# Side-chain changes in a nanobody modelled against a nematode tautomerase-domain protein

An aspartate, set between a lysine and an arginine on a helix, marked the site studied on the tautomerase cis-CaaD-like domain-containing protein of Panagrolaimus sp. ES5. All structures and outcomes described here were computed, and none was measured in an assay.

Target sequence: MPFHRFYHSPGQFSKEDKQKLSEAITQLYIEAANLPAFYVVVQFIPIEENNFMVGSKSTNNFVRISIQHIARGFESYEQSKGFFKKYESILEPFIKDRGLDWEVEIEQIDRNLCHENGLSLPPSGSDAEKEWVRLNKAVPY

Starting nanobody: DVQLQESGGGLVQAGGSLRLSCAASGSLSGFEIMGWWRQAPGKEREFVARIRRDGSTLLADSVKGRFTISIDSAENTLALQMNRLKPEDTAVYYCFARGSQMYWGQGTQVTVSS

Predicted complex (target, then binder):
């Protein structure tokens, strides 16, 4: 459900980098919201330089990150700044430290328009959600 | 407005050493992060090393223990000392610097013969 797409140049992230980023991002949501780990999806999409333009110029030095959240939005501008600070500190060794520029944006979607293996999401805090956390998979409820 | 220029590349035998330098057309004191990437023929670009203004360094696993990154304050240059070179280190090496903007060099060829 937290869905993180990294649009990047080929070779910018090694297999190990992708694993470390995915683990850190998953842990962020486990700690912040007690979500089932399998809710967190991270994808890495390589884009050839001639297909990736920033300011009308081709680039191989830019990472575009799109995040979809399901659940309530940020209650304040201050709360959103806190998320970006934590998130971008996770990115730092992989992006900023490597001389890359980046852009992160977040859009929100309706939780009633999301299914896991054909199942509607259990209510937050419900026994069904706790069971999905424990099993780390969607089960009928 | 800042231009970066690499030097010190060339041909070297396996087990040998090279020292790359990266000079800026302006002062290096304004950069928060400086470093190196490389690209071998037919391969994707690979991060090599970076140094922060506070002197802390990060090196890729493939070069740890063999390469050292430093700032030569006397020469006002970024340096990459490459020891115990392997044929796999053959690549074009590019320096970069991050300040208010990002800057990249044009690259210097390193060839390691077996």
């Amino acid at each position: 459900m937290p869905f993180h797409r990294f649009y990047h140049s080929p070779g910018q992230f090694s297999k190990e980098d992708k694993q470390k980023l995915s683990e850190a991002i998953t842990q962020l949501y486990i700690e912040a919201a007690n979500l089932p780990a399998f809710y967190v999806v991270v994808q890495f999409i390589p884009i050839e330089e001639n297909n990736f333009m920033v300011g009308s110029k081709s680039t191989n030095n830019f990472v575009r990150i799109s995040i979809q959240h399901i659940a309530r939005g940020f209650e304040s501008y201050e709360q959103s700044k806190g998320f970006f600070k934590k998130y971008e500190s996770i990115l730092e060794p992989f992006i900023k430290d490597r001389g890359l520029d980046w852009e992160v944006e977040i859009e929100q979607i309706d939780r009633n328009l999301c299914h896991e293996n054909g199942l509607s999401l259990p209510p937050s805090g419900s026994d069904a959600e706790k069971e999905w956390v424990r099993l780390n998979k969607a089960v009928p409820y | 407005d800042v231009q970066l220029q690499e030097s010190g590349g060339g041909l070297v035998q396996a087990g040998g050493s090279l020292r790359l330098s990266c000079a800026a057309s302006g002062s290096l004191s304004g950069f928060e992060i400086m470093g190196w990437w490389r690209q071998a023929p037919g391969k994707e670009r690979e991060f090599v090393a970076r140094i922060r203004r506070d002197g802390s360094t990060l090196l890729a696993d493939s070069v740890k223990g063999r390469f050292t990154i430093s700032i030569d304050s006397a020469e006002n240059t970024l340096a990459l000392q490459m020891n115990r070179l392997k044929p796999e280190d053959t690549a074009v090496y590019y320096c970069f610097a991050r300040g208010s903007q990002m800057y990249w060099g044009q690259g210097t060829q390193v060839t390691v013969s077996s």

Numbering runs sequentially along each chain and follows no antibody scheme. Each design was compared with the parent sequence, the best obtained up to that point.

## E32P

E32P was computed to be negative for binding. The binder's Glu32, in CDR1, had formed a salt bridge with target Lys96, and no reliable pose emerged with proline. Lost charge or a constrained backbone may have been responsible.

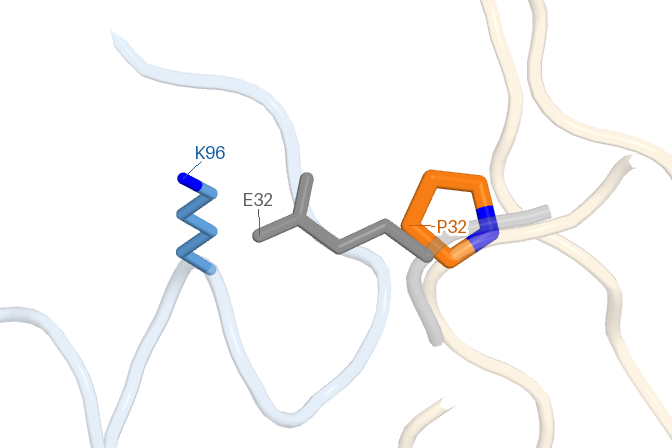
E32P near Lys96, with the old side chain in gray, the new one in orange and target residues in blue. Each close-up shows one of several predicted models, with close polar atoms joined by dashes; some don't hold up in repeat predictions, and the text doesn't count them.

## I33V, R52H and F96I

Following I33V, R52H and F96I, the predicted complex was less stable. Ile33 had rested on target Lys96 and Asp97, Arg52 in CDR2 had paired with target Glu92 and Asp97, and Phe96 in CDR3 had covered target Arg98 and Gly99. The new pose was uncertain, and no single change could be blamed.

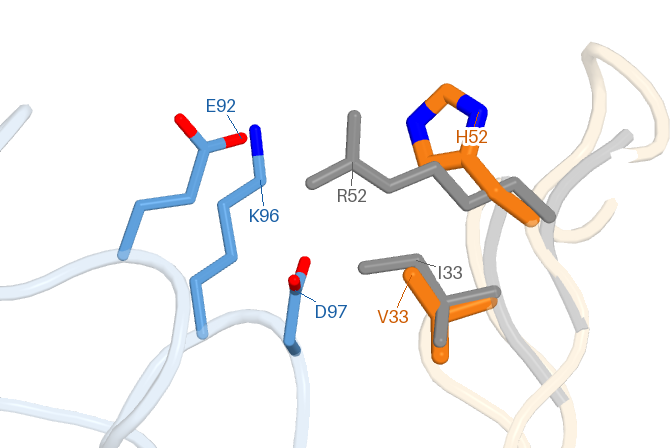
I33V and R52H laid onto the parent pose, near target Glu92, Lys96 and Asp97.

## R98K

The model indicated that R98K weakened the interface. The binder's Arg98, in CDR3, had made a salt bridge with target Asp101 and a hydrogen bond to the backbone of target Leu100. Lysine kept the charge but gave no dependable pose, suggesting that charge alone was insufficient.

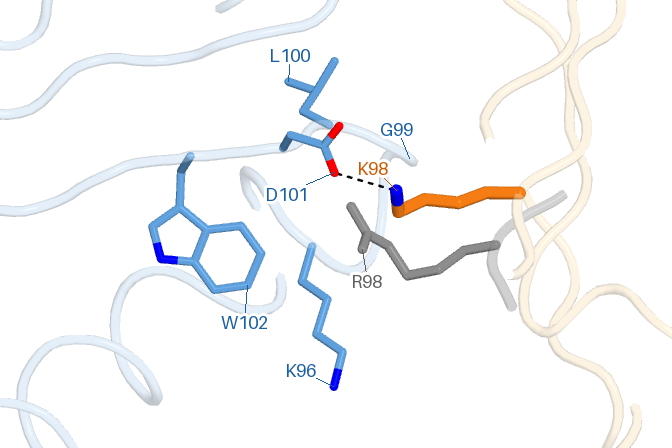
R98K near target Lys96 and the stretch from Gly99 to Trp102.

## R50Y

Predicted affinity was compromised by R50Y. Arg50, in CDR2, had lain against target Asp97 in a salt bridge, which neutral tyrosine cannot form. The variant could not be placed with confidence.

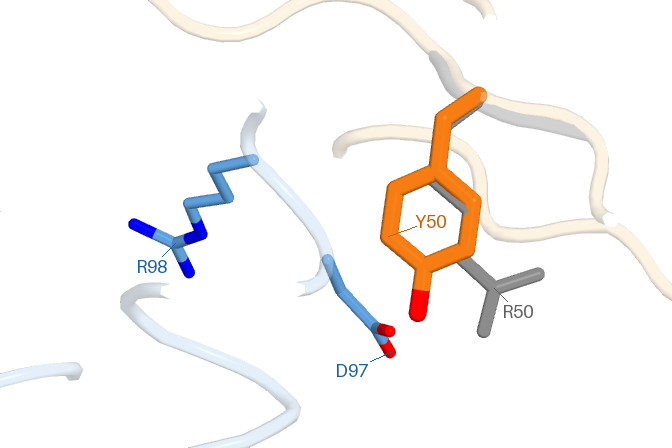
R50Y laid onto the parent pose, near target Asp97 and Arg98.

## I33V, R52N and F96L

With I33V, R52N and F96L made, recognition of the target was expected to deteriorate. No clear pose was found. Asparagine removed the charge facing target Glu92 and Asp97, and leucine removed the ring over target Arg98 and Gly99, but the changes were not separated.

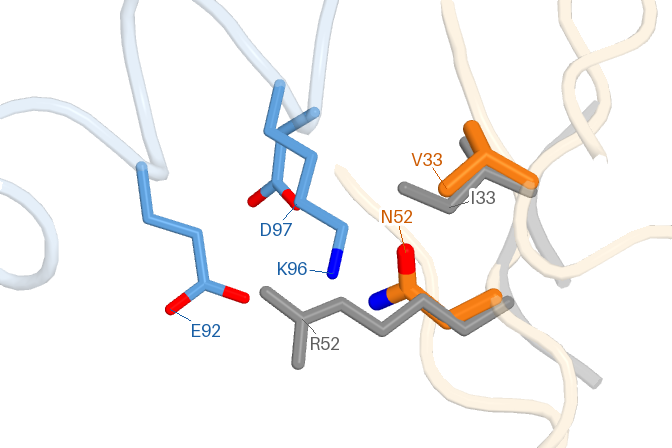
I33V and R52N laid onto the parent pose, near target Glu92, Lys96 and Asp97.

## I33S

With I33S, the binder's modelled hold on the target loosened, and the pose became unreliable. Small, polar serine probably offered too little nonpolar surface to replace isoleucine against target Lys96 and Asp97.

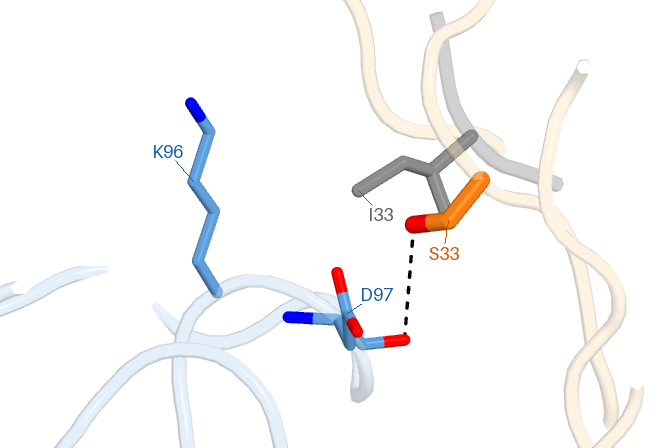
I33S near target Lys96 and Asp97.

## R50N

Relative to the parent sequence, R50N was computed to be unfavorable for binding. Like tyrosine, asparagine left the pose unresolved. The two results suggested that the salt bridge to target Asp97 helped position the starting nanobody.

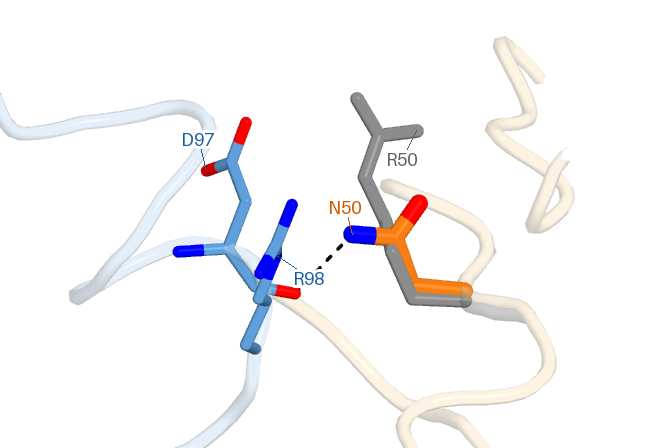
R50N near target Asp97 and Arg98.

## M102R

Following M102R, the modelled complex was less stable. The binder's Met102, in CDR3, had lain on target Gly99, and arginine gave no trustworthy pose. A long, charged side chain may have suited this close approach to backbone poorly, even with target Asp101 nearby.

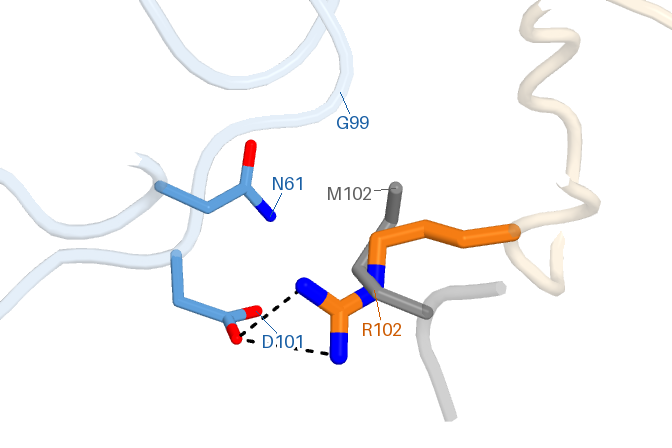
M102R near target Asn61, Gly99 and Asp101.

## M102L

In the model, M102L strengthened the interface. Leucine kept the contact with target Gly99 and extended it to Leu100 and Asp101, although framework Arg45 lost a hydrogen bond to target Asn61. The branched side chain apparently fitted this stretch better than methionine, and the design became the parent sequence.

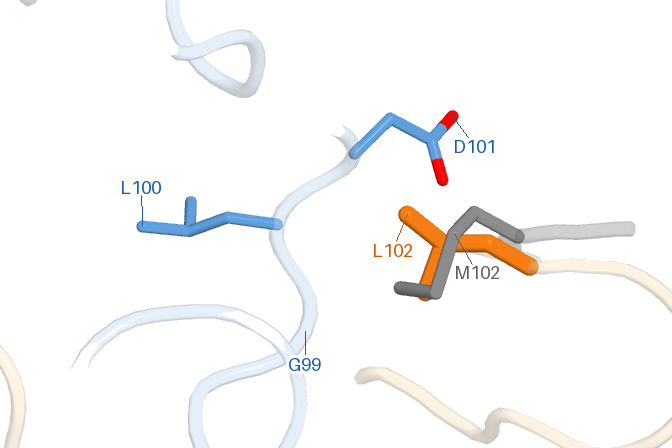
M102L near target Gly99, Leu100 and Asp101.

## I33V

Predicted affinity improved with I33V, which was carried forward. Valine still packed against target Asp97 but no longer reached Lys96, so the contacts did not explain the gain. The result suggested that the accompanying changes had caused the earlier losses in designs containing valine.

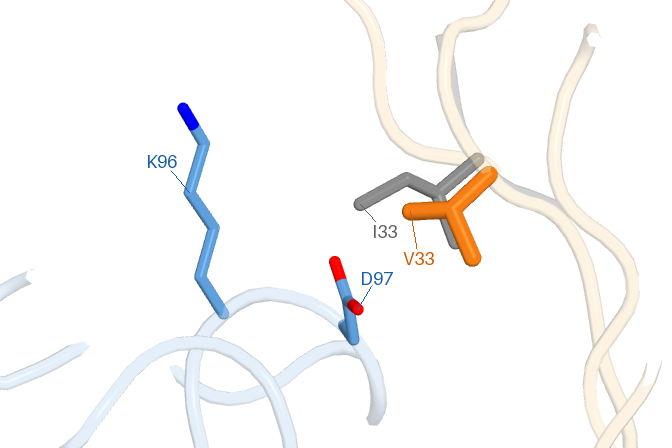
I33V near target Lys96 and Asp97.

## V33L, R52K and R98K

Recognition was expected to deteriorate sharply with V33L, R52K and R98K. In the parent sequence, Val33 and Arg52 had met target Asp97, while the binder's Arg98 engaged target Lys96, Leu100 and Asp101. No credible pose remained. R98K had already been unfavorable alone, but its share here was unknown.

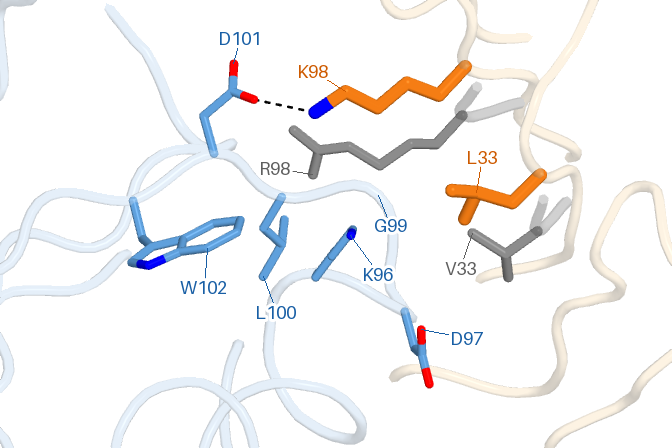
R98K and V33L near target Lys96, Asp97 and Gly99 to Trp102.

## R98W

With R98W, the predicted hold on the target loosened greatly, leaving no settled pose. Tryptophan gave up the salt bridge to target Asp101, and its rigid ring may have been hard to accommodate in this version of CDR3.

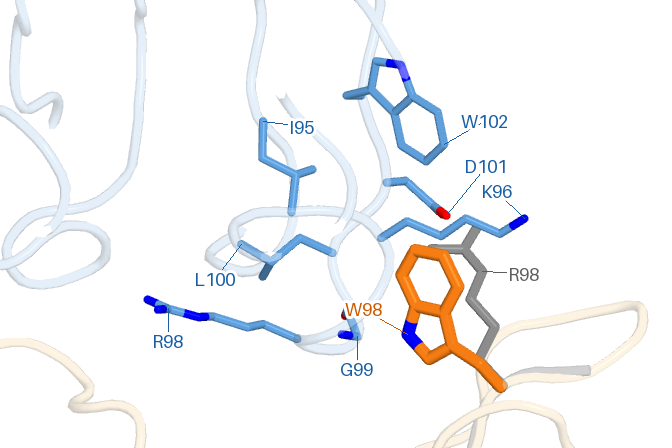
R98W laid onto the parent pose, near target Ile95, Lys96 and Arg98 to Trp102.

## S29D

S29D was computed to be roughly neutral for binding and was not retained. Neither serine nor aspartate at this CDR1 position touched the target consistently, so the added charge had no evident partner.

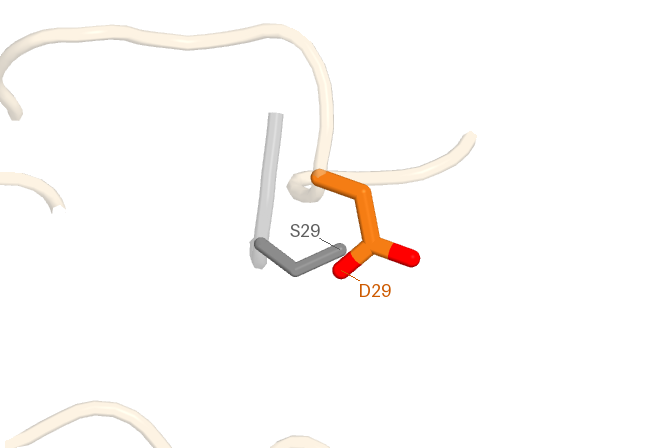
S29D, with no target residue close enough to be drawn.

## E32Y, R52K and R98W

Following E32Y, R52K and R98W, the predicted complex was far less stable and its pose indeterminate. The design gave up the salt bridges to target Lys96 and Asp101 together, while shortening the basic side chain facing Asp97. The individual contributions could not be distinguished.

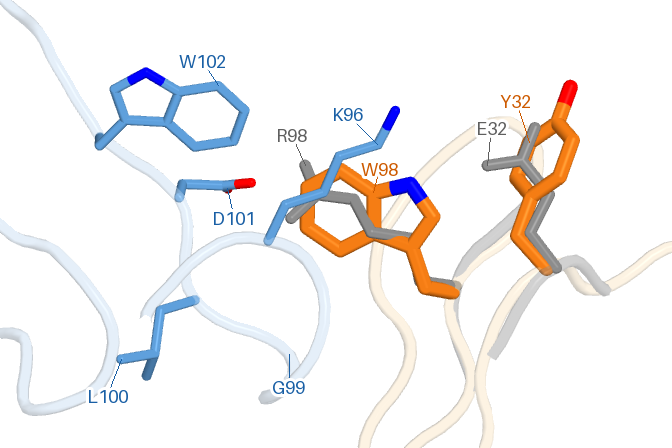
R98W and E32Y laid onto the parent pose, near target Lys96 and Gly99 to Trp102.

## R52K, R98W and L102G

According to the model, R52K, R98W and L102G strengthened the interface, and all three were carried forward. Lys52 paired with both target Glu92 and Asp97, where arginine had by then reached only Asp97. The binder's Trp98 kept the contacts with target Lys96 and the Leu100 backbone, added packing on Gly99 and Trp102, and hydrogen-bonded to Asp101.

The binder's Gly102 exchanged leucine's packing for a backbone hydrogen bond to target Asp101, and its Trp104 gained contact with target Gly99 and Leu100. Framework Trp37 lost touch with target Leu100, and Arg45 lost a hydrogen bond to target Asn60. Since R98W had been unfavorable in both designs retaining Leu102, glycine may have made room for the ring, although no design isolated that effect.

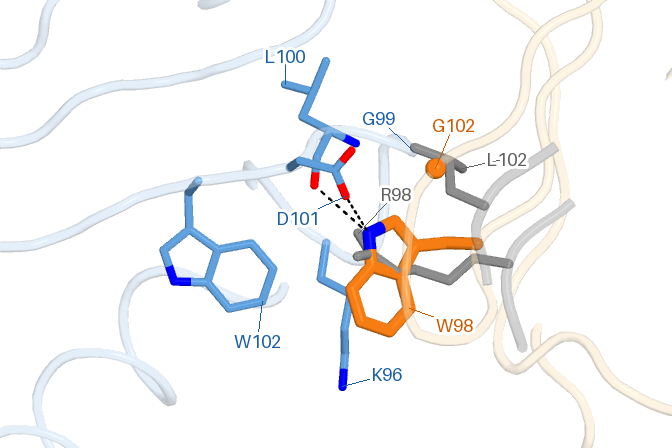
R98W and L102G near target Lys96 and Gly99 to Trp102.

## E32Y

Predicted affinity was severely compromised by E32Y. Tyrosine packed on target Lys96 and hydrogen-bonded to Glu92, and the binder's Asp61 no longer lay near the like-charged target Glu16. These apparent gains seemingly could not replace the salt bridge to Lys96, consistent with the result for proline.

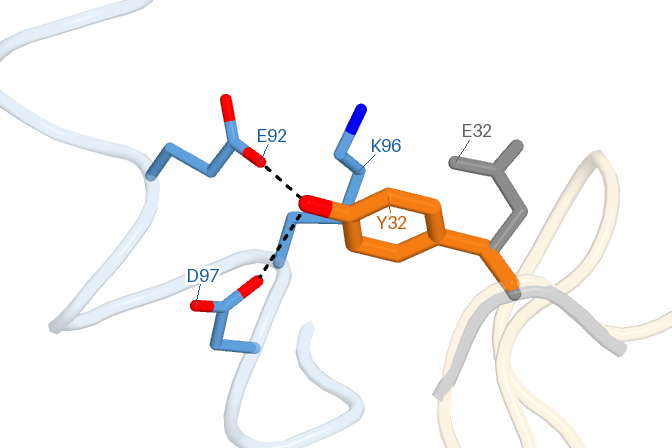
E32Y near target Glu92, Lys96 and Asp97.

## G99S

Recognition was expected to continue essentially unaltered with G99S, which was not kept. The binder's position 99, in CDR3, made no lasting contact with the target as either glycine or serine.

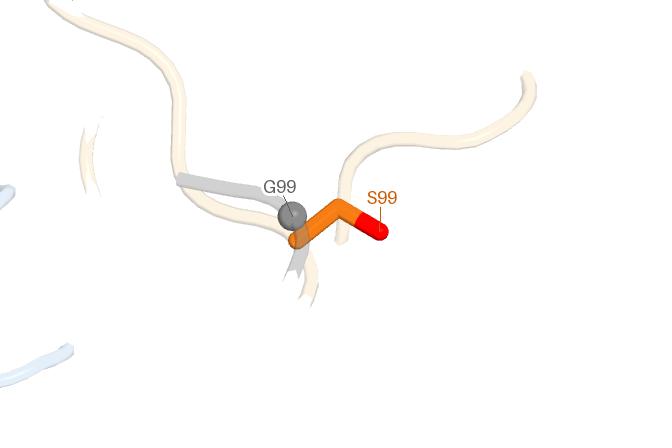
G99S, with no target residue near enough to be shown.

## R50H, W98Q and G102A

With R50H, W98Q and G102A, the modelled hold loosened. His50 packed on target Asp97 and hydrogen-bonded to its backbone, whereas Arg50 had by then only grazed that residue. Ala102 kept the backbone bond to target Asp101 and touched Gly99.

Gln98 retained target Lys96 and the Leu100 backbone but lost Gly99, Asp101 and Trp102. The binder's Lys52 also lost target Glu92, and its Trp104 lost Leu100. Removal of the indole was a plausible cause, though it was not tested separately.

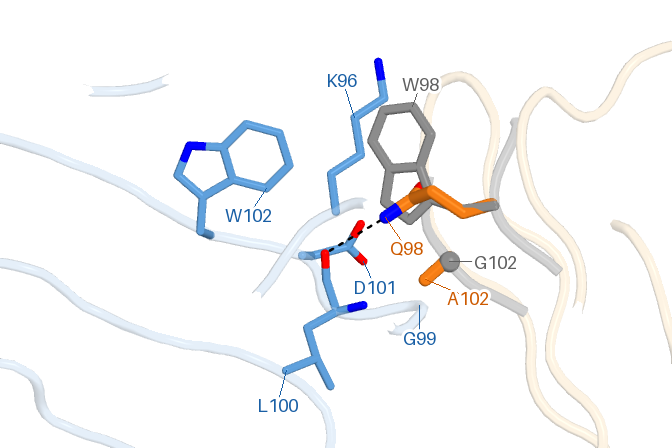
W98Q and G102A near target Lys96 and Gly99 to Trp102.

## What the predictions favored

The best design carried I33V, R52K, R98W and M102G. It was predicted to bind far better than the starting nanobody, with a confidently modelled interface.

Final sequence: DVQLQESGGGLVQAGGSLRLSCAASGSLSGFEVMGWWRQAPGKEREFVARIKRDGSTLLADSVKGRFTISIDSAENTLALQMNRLKPEDTAVYYCFAWGSQGYWGQGTQVTVSS

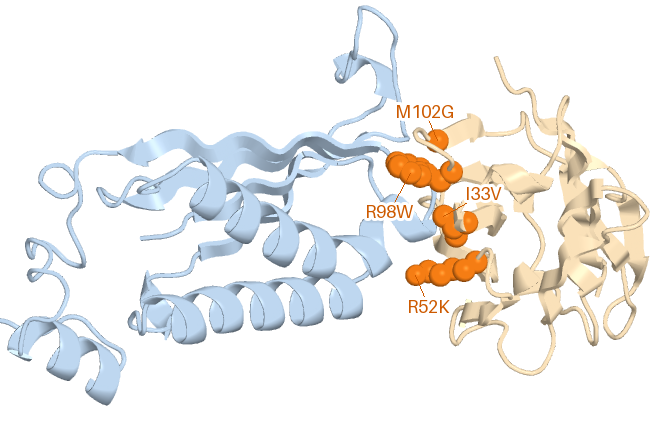
The final complex, with the target in pale blue, the binder in pale orange and side chains differing from the start as orange spheres.

Along the target's helix, the predictions favored complementary charges: binder Glu32 for Lys96, and a basic residue at binder position 52 for Glu92 and Asp97. A compact nonpolar side chain at position 33, preferably valine, suited the surface of Asp97. Against the target's stretch from Gly99 to Trp102, they favored binder Trp98 in combination with Gly102 and Lys52.

The binder's Trp37, Phe47 and Phe96 supplied aromatic packing around target Arg98, and its Trp104 covered Asn61, Gly99 and Leu100. Its Glu44 met target Pro10 and Gly11, and its Arg45 met Asn60 and Asn61. None of these residues was varied alone.

The predictions argued against removing the charge at binder position 32, or placing serine at 33, lysine at 98 or arginine at 102. Tyrosine and asparagine at 50 were unfavorable in the starting nanobody, and the changes at 29 and 99 offered nothing. Tryptophan at 98 was disfavored while leucine occupied 102, so these CDR3 positions were best chosen together.